Scientist: The target is 7,8-dihydroneopterin aldolase from the PVC group: MSSDRKTMDQIRLSRITLNTVIGVNPRERKTPQPVNVDLTLHLDLRAAGRRDRLRDTIDYAALVQRVRKVASKSHFRLLESLAEALAGLCLREKRVAAVDVTVEKPQALPGIGVAVTISRSR

The starting nanobody, numbered sequentially along its chain, is: QVQLQESGGGLVQPGGSLRLSCIASGRTSDILSMGWFRQVPGKERTFVSGILWEIGFTYYVNSVKGRFTISRDRAKNTVYLQMNSLKPEDTAVYYCAASTWDSDDDYWGQGTQVTVSS

Predicted complex (target, then binder):
């Protein structure tokens, strides 16, 4: 796999707060809990920057709404599974060459958050 | 405006298998996900398995993982639940559910009874 993310432009979508049923404990299976998501989309932004046109970039507002909708209807056990699903959703955008997804459960243990980060590319 | 019709329920002995089907009709072009929930009398409906329609990502509650398999046929707007190694605790009414991108409401079928008993 090429490690070209260091040379590619990016859009960062940070602190996307989701409410989702996630976790393996019985209480977690019944009640949505807050989960924080960071997305880093790797893509070429030169055309959008030069022409100032929305069609040359990602409609990230629409993407965030899709991310929220998937999470609100999902019942994953693991943060890894939610991250995989969100990465797949991001890579449906043809302009996106790669994505880094971080999913955080801020209250996974008393006083401790747990997060997973995955990277996926075309 | 999605209508769901389940089939495939019945009575089976422990260790047996059943395959549930759910056909979606109506405005099916905007399906986000489909899945299965189940309900035991006197208890709330609980999640069993789901599939994200567009990308095919599947997920399961822990108690059925390895025994149940969800799959889809996009051409027929149908989701399936293959249930193997059935146990008495799997006895429930199984409901097909769908979510769409254009509505906050979920769509539900009428339910199909699964009974696992000797």
């Amino acid at each position: 796999m090429s490690s070209d993310r260091k040379t590619m432009d990016q859009i960062r979508l940070s602190r996307i707060t989701l409410n989702t049923v996630i976790g393996v404990n019985p209480r977690e299976r019944k009640t949505p809990q807050p989960v924080n998501v960071d997305l880093t989309l790797h893509l070429d932004l030169r055309a959008a920057g030069r022409r100032d046109r929305l069609r040359d970039t990602i409609d990230y507002a629409a993407l965030v709404q899709r991310v929220r909708k998937v999470a609100s209807k999902s019942h994953f056990r693991l943060l890894e599974s939610l991250a995989e699903a969100l990465a797949g959703l991001c890579l449906r955008e043809k302009r996106v060459a790669a994505v880094d997804v971080t999913v955080e459960k801020p209250q996974a243990l008393p006083g401790i958050g747990v997060a997973v980060t995955i990277s996926r590319s075309r | 405006q999605v209508q769901l019709q389940e089939s495939g329920g019945g009575l089976v002995q422990p260790g047996g298998s059943l395959r549930l089907s759910c056909i979606a009709s109506g405005r099916t072009s905007d399906i986000l996900s489909m899945g299965w929930f189940r309900q035991v009398p006197g208890k709330e409906r609980t999640f069993v398995s789901g599939i994200l329609w567009e990308i095919g990502f599947t997920y399961y509650v822990n108690s059925v993982k390895g025994r149940f398999t969800i799959s889809r046929d996009r051409a027929k707007n149908t989701v399936y639940l293959q249930m193997n190694s059935l146990k008495p605790e799997d006895t429930a009414v199984y409901y097909c559910a769908a979510s769409t991108w254009d509505s906050d409401d979920d769509y539900w079928g009428q339910g199909t009874q699964v009974t696992v008993s000797s």

Colleague: All structures and effects here are computed predictions, judged at the binding interface rather than measured.

Scientist: The first step is D106Y in the binder's CDR3, where Asp106 forms a salt bridge with target Lys73. What happens?

Colleague: It is computed to be unfavorable, and the variant has no reliable pose. Losing the charge pair may be the cost here. The starting sequence remains the working design.

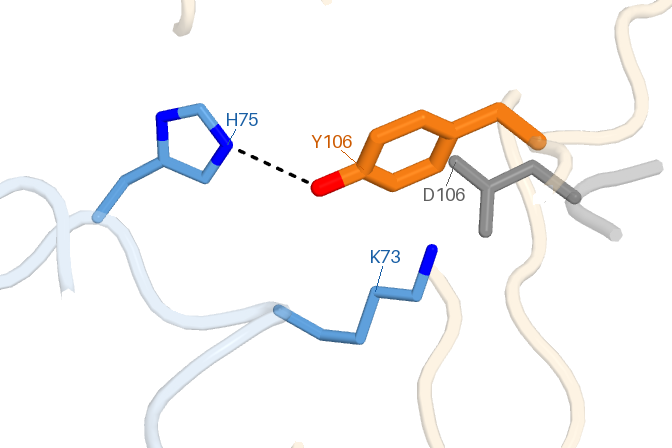
D106Y near target Lys73 and His75, with the old side chain gray, the new one orange and target residues blue. In every panel, a dashed line is a polar contact in that particular model; the text counts only contacts that most of the models share.

Scientist: What about L32Q with S103Y? Leu32 in CDR1 rests against target Lys69, and the backbone of Ser103 in CDR3 hydrogen-bonds to that lysine.

Colleague: The result is a far poorer predicted binder, with no dependable placement. Added polarity at 32 or bulk at 103 could be responsible.

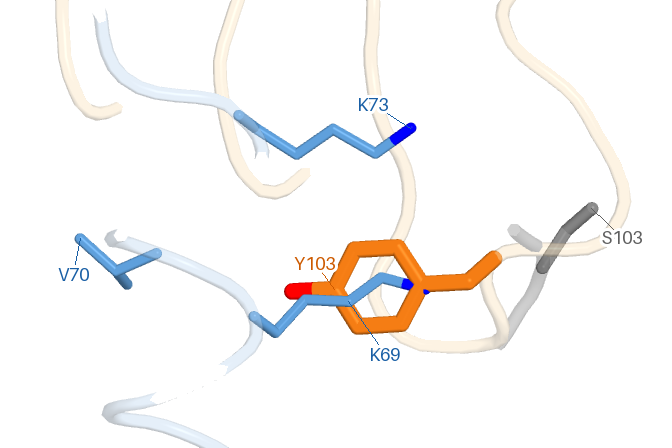
S103Y overlaid on the earlier pose, near target Lys69, Val70 and Lys73.

Scientist: And W101Y alone? Trp101 in CDR3 lies against target Arg66, Lys69 and Val70.

Colleague: That is predicted to destabilize the complex greatly, leaving the pose uncertain. In these surroundings, the smaller ring may cover too little of that helix.

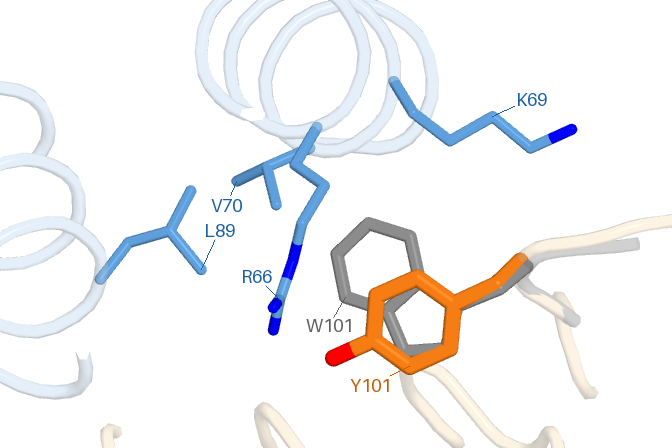
W101Y overlaid on the earlier pose, near target Arg66, Lys69 and Val70.

Scientist: Next come L32Y and D104T. Leu32 touches target Lys69, while Asp104 in CDR3 salt-bridges to it and hydrogen-bonds through its backbone to target Lys73.

Colleague: The pair is computed to be strongly unfavorable, and no clear pose emerges. Threonine cannot replace the negative charge, though the tyrosine may contribute too.

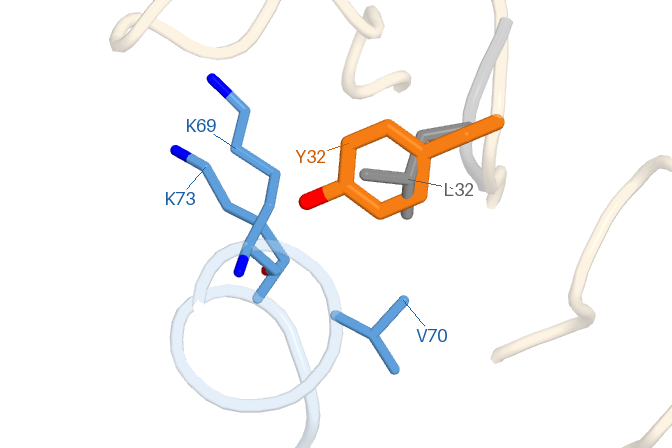
L32Y overlaid on the earlier pose, near target Lys69, Val70 and Lys73.

Scientist: Suppose S33N joins W101Y and D106Y. Ser33 in CDR1 has no steady contact, Trp101 covers the target helix, and Asp106 pairs with target Lys73.

Colleague: That gives a much poorer predicted binder that cannot be placed reliably. Asn33 apparently does not offset two replacements that each fare badly alone.

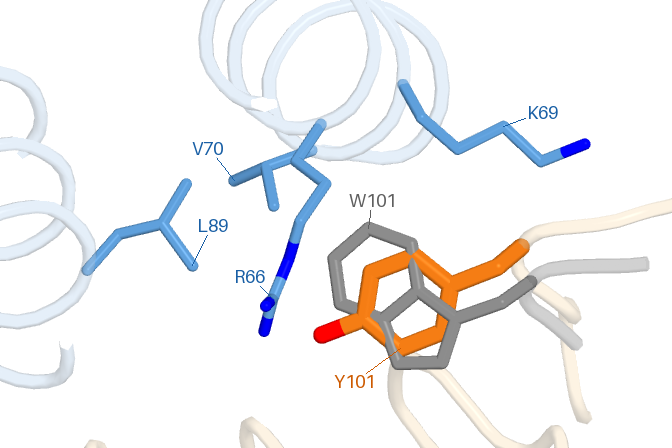
W101Y overlaid on the earlier pose, beside target Arg66, Val70 and Leu89.

Scientist: How about S99D with W101Y? Ser99 in CDR3 touches target Lys73, and Trp101 lies along target Arg66, Lys69 and Val70.

Colleague: Again the replacements are predicted to destabilize the complex severely, with no trustworthy pose. An acid near the lysine does not appear to compensate for losing the tryptophan.

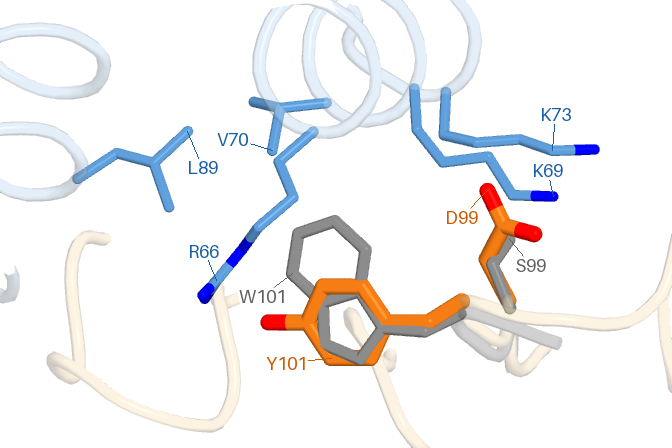
W101Y and S99D overlaid on the earlier pose, near target Arg66, Lys69 and Lys73.

Scientist: Now take L32Y with S99Y, where the old residues touch target Lys69 and Lys73, respectively.

Colleague: Predicted binding is about unchanged, so the working design stays. Tyr32 hydrogen-bonds to the backbone of target Lys69 and reaches Val70, while Tyr99 still touches Lys73. Binder Glu54 loses its salt bridge to target Arg66, perhaps cancelling the gains. Since Tyr32 is tolerated here, D104T looks the likelier problem in their earlier pairing.

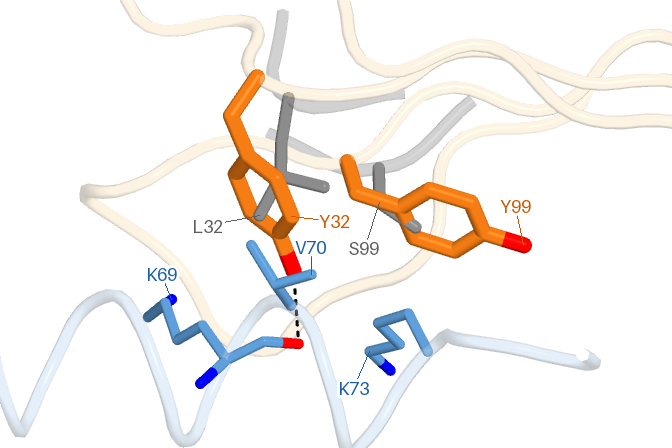
L32Y and S99Y beside target Lys69, Val70 and Lys73.

Scientist: What of S33N, L52I and W101Y together? Ser33 lacks a steady partner, Leu52 in CDR2 touches target Val70, and Trp101 covers target Arg66, Lys69 and Val70.

Colleague: This is a better predicted binder and becomes the working design. Asn33 hydrogen-bonds to the backbone of target Val70, and Ile52 contacts both Val70 and Phe76. Tyr101 lies against target Gln65 and Arg66, hydrogen-bonding to Gln65 and, through its backbone, to Lys69. Binder Leu32 also reaches target Val70, so the neighbors may supply packing that tryptophan once provided.

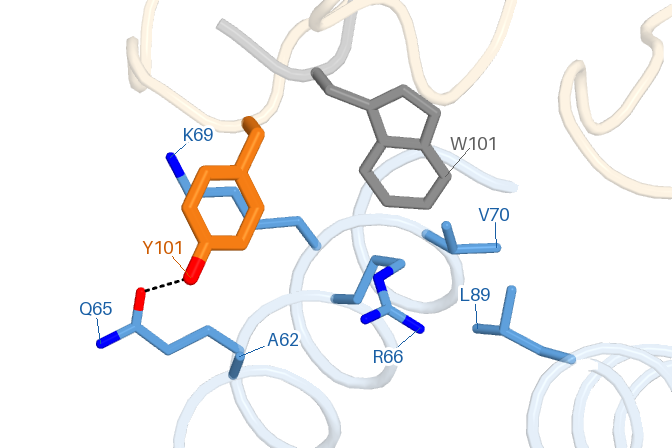
W101Y among target Gln65, Arg66, Lys69 and Val70.

Scientist: From there, consider N33D, Y101F and S103D. Asn33 bonds to the target's Val70 backbone, Tyr101 to its Gln65 and Lys69, and Ser103 to its Lys69.

Colleague: The set is computed to be highly unfavorable, and the pose is unresolved. Aspartate lacks asparagine's hydrogen-bond donor and phenylalanine lacks tyrosine's hydroxyl. Either could matter, as could the added charge.

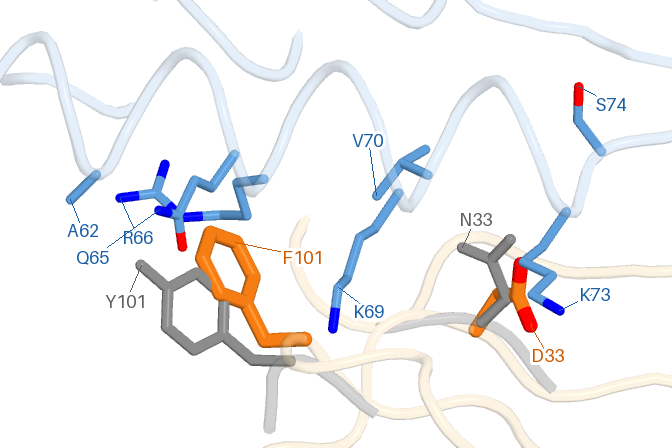
Y101F and N33D overlaid on the earlier pose, near target Gln65, Lys69 and Val70.

Scientist: And I55L, F57Y and D104N? In CDR2, Ile55 touches target Ala85, Gly88, Leu89 and Arg92, and Phe57 touches target Phe76, Glu84 and Ala85. Asp104 holds target Lys69 and Lys73.

Colleague: They are predicted to destabilize the complex, and the binder shifts. Leu55 now meets target Ala87 and Gly88, Tyr57 hydrogen-bonds to target Ser81, and Asn104 only grazes target Lys69. Binder Asp30 gains a salt bridge to target Arg92, but that seems not to repay losing Asp104's bridge and Asn33's hydrogen bond.

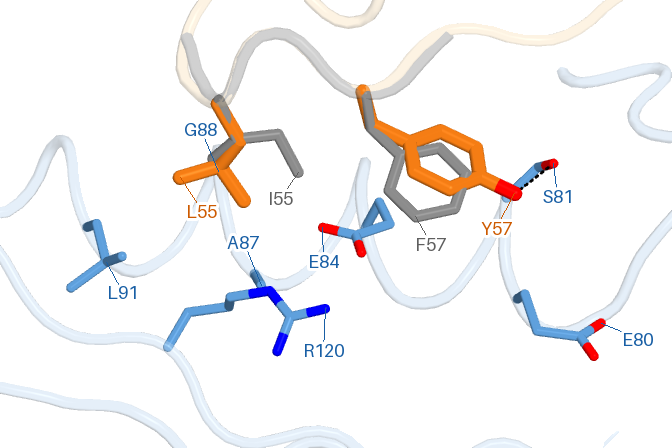
I55L and F57Y, with the old binder overlaid on the new pose, near target Ser81, Glu84, Ala87 and Gly88.

Scientist: What does F57N do alone, given that Phe57 sits against target Phe76, Glu84 and Ala85?

Colleague: It makes a far poorer predicted binder, lacking a settled pose. A polar amide probably suits this largely nonpolar patch badly.

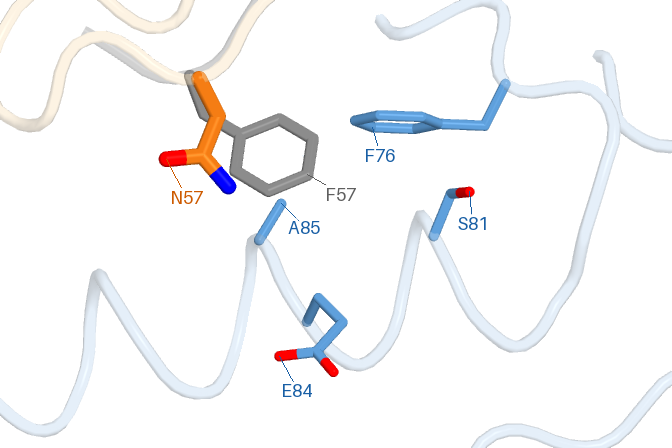
F57N overlaid on the earlier pose, near target Phe76, Glu84 and Ala85.

Scientist: Then L32W with E54Y? Leu32 contacts target Lys69 and Val70, and Glu54 in CDR2 salt-bridges to target Arg92.

Colleague: Together they are computed to be very unfavorable, with no convincing placement. Crowding at 32 and the lost charge at 54 are both plausible causes.

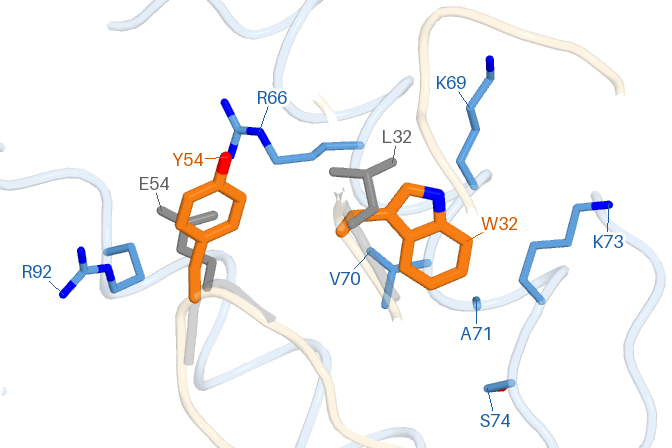
L32W and E54Y overlaid on the earlier pose, near target Lys69, Val70 and Arg92.

Scientist: Take D106Y on the present working design, where Asp106 touches and salt-bridges to target Lys73.

Colleague: It is predicted to stabilize the complex greatly, and it is carried forward. Tyr106 lies against target Lys73 and hydrogen-bonds to its backbone. The same replacement hurts the starting design, so its value apparently depends on how the other loops sit. This sequence also differs from the poorly faring S33N, W101Y and D106Y variant only by L52I, which shows that Ile52 matters in this combination.

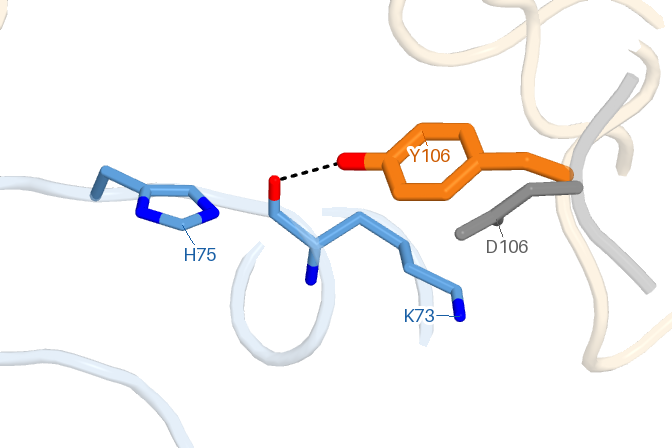
D106Y beside target Lys73 and His75.

Scientist: How do N33W, I52L and E54D fare? Asn33 contacts target Val70 and Lys73, Ile52 touches target Val70 and Phe76, and Glu54 here bridges to target Arg66 and Arg92.

Colleague: The variant is a much poorer predicted binder, and its pose is doubtful. It gives up Asn33's amide and Ile52's shape while shortening the acid's reach, so the cause cannot be pinned on one replacement.

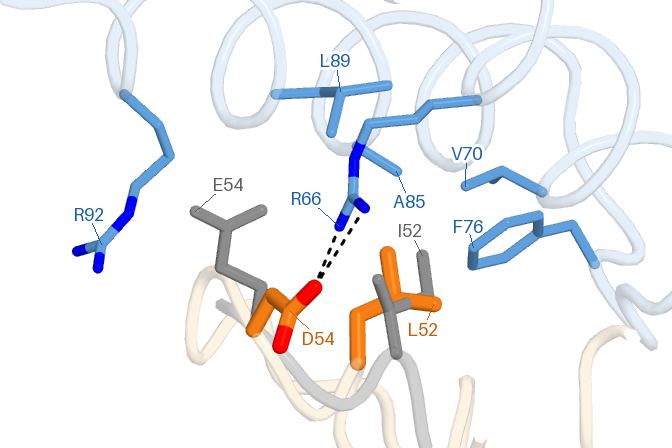
I52L and E54D near target Arg66, Val70, Phe76 and Arg92.

Scientist: In CDR3, what about T100V, D102T and Y106R? Thr100 and Asp102 just brush target Lys69, while Tyr106 grips target Lys73.

Colleague: Those are predicted to destabilize the complex substantially. Val100 and Thr102 have no steady partners, and Arg106 hydrogen-bonds to target His75 instead of holding Lys73. Making the loop more positive beside the target's lysines probably hurts too.

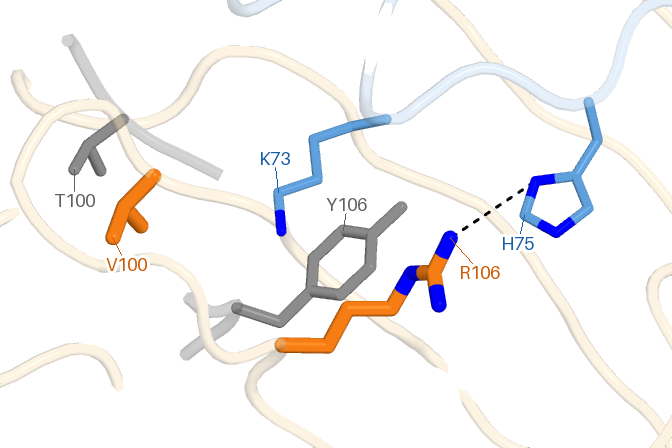
Y106R and T100V near target Lys73 and His75.

Scientist: Next are S29F and F57V. Ser29 in CDR1 makes no steady contact, and Phe57 touches target Phe76, Glu84 and Ala85.

Colleague: The pair is computed to be favorable, giving a new working design. Phe29 has no regular partner either, and Val57 keeps only target Phe76. Binder Tyr59 gains a hydrogen bond to the target's Lys73 backbone, and Tyr101's backbone gains one to target Gln65. A smaller, still nonpolar residue at 57 may let the binder settle, but an indirect effect of Phe29 cannot be excluded.

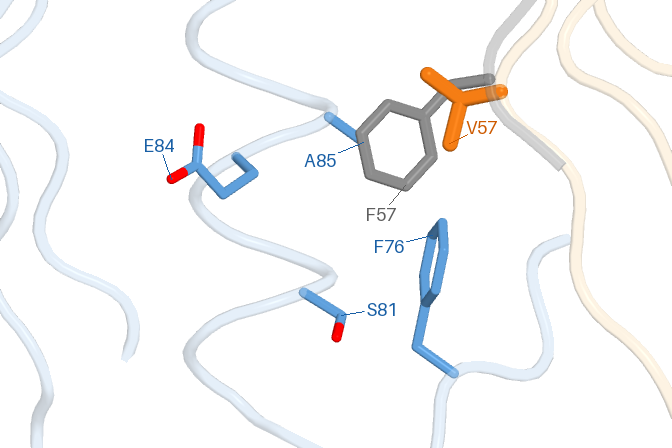
F57V near target Phe76, Glu84 and Ala85.

Scientist: And N33W by itself? Asn33 hydrogen-bonds to the target's Val70 backbone and touches its Lys73.

Colleague: That is computed to be sharply unfavorable, with no reliable pose. Tryptophan is probably too large to take over the amide's role so close to the helix.

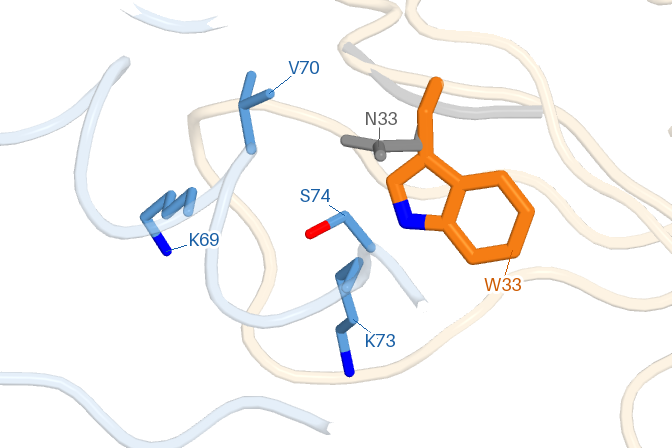
N33W overlaid on the earlier pose, near target Val70, Lys73 and Ser74.

Scientist: What happens with Y59T and T100Y? Tyr59 in CDR2 bonds to the target's Lys73 backbone and lies along its Ser74, His75 and Phe76. Thr100 skims target Lys69.

Colleague: We get a far poorer predicted binder. Thr59 retains only target Phe76, Tyr100 still hardly reaches target Lys69, and binder Asn33 loses its contacts. Glu54 regains its bridge to target Arg66, but stripping the ring from the target loop likely costs more.

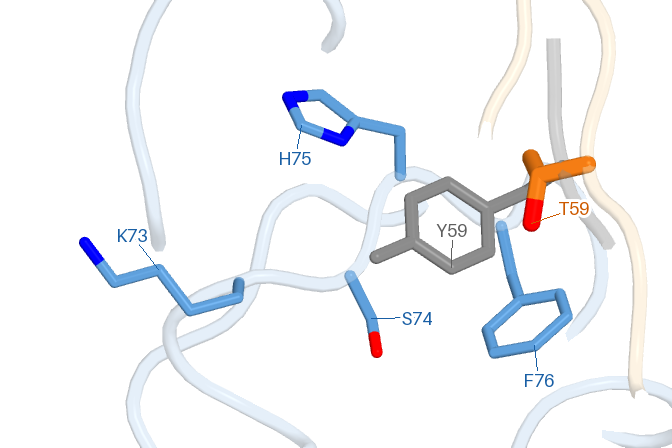
Y59T beside target Lys73, Ser74, His75 and Phe76.

Scientist: And E54W, S99W and Y101W? Glu54 pairs with target Arg92, Ser99 touches target Lys73, and Tyr101 contacts target Gln65, Arg66 and Lys69.

Colleague: They are predicted to destabilize the complex heavily, and the placement is uncertain. The salt bridge cannot survive, and so much added bulk may crowd the interface.

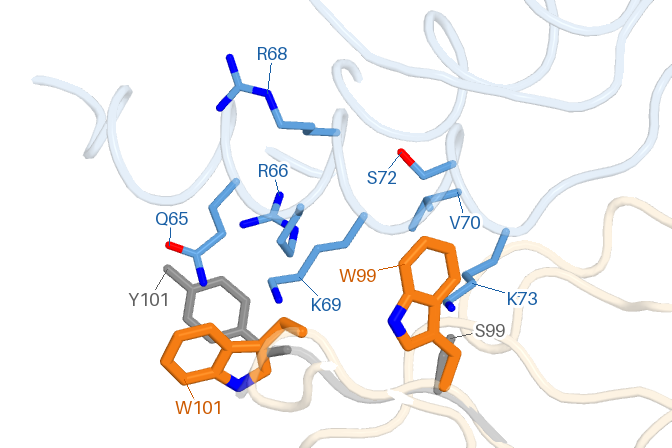
Y101W and S99W overlaid on the earlier pose, near target Gln65, Arg66, Lys69 and Lys73.

Scientist: Which design is best overall?

Colleague: The one carrying S29F, S33N, L52I, F57V, W101Y and D106Y. It is a far better predicted binder than the start, with a confidently modelled interface.

Its sequence is: QVQLQESGGGLVQPGGSLRLSCIASGRTFDILNMGWFRQVPGKERTFVSGIIWEIGVTYYVNSVKGRFTISRDRAKNTVYLQMNSLKPEDTAVYYCAASTYDSDDYYWGQGTQVTVSS

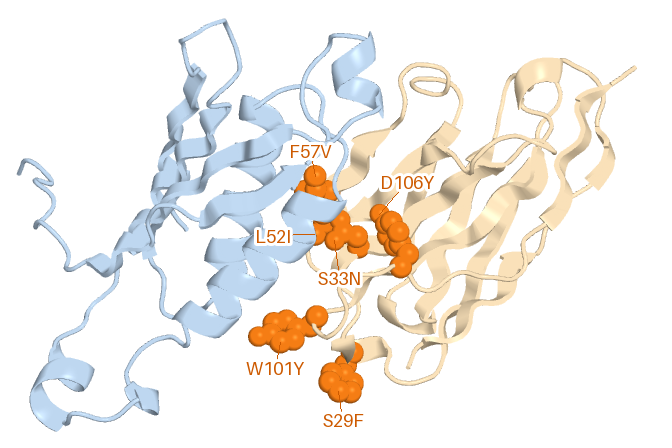
The whole final complex, with the target pale blue, the binder pale orange and side chains that differ from the start as orange spheres.

Scientist: So what does this target want from a binder?

Colleague: The predictions favor compact nonpolar side chains, binder Leu32, Ile52, Ile55 and Val57, against the target surface around Val70, Phe76 and Ala85. They favor hydrogen bonds to the target's backbone, from Asn33 to Val70 and from Tyr59 and Tyr106 to Lys73. Binder Tyr101 suits the helix at target Gln65 and Arg66, given support from Asn33 and Ile52. The best design also keeps binder Glu54 and Asp104 paired with target Arg92 and Lys69, although neither acid is replaced alone.

The predictions argue against tryptophan at binder position 33 and asparagine at 57. Less directly, they disfavor shrinking Tyr59, removing those acids or making CDR3 more positive. Above all, they favor judging replacements in context, since the tyrosines at 101 and 106 pay off only with suitable neighbors.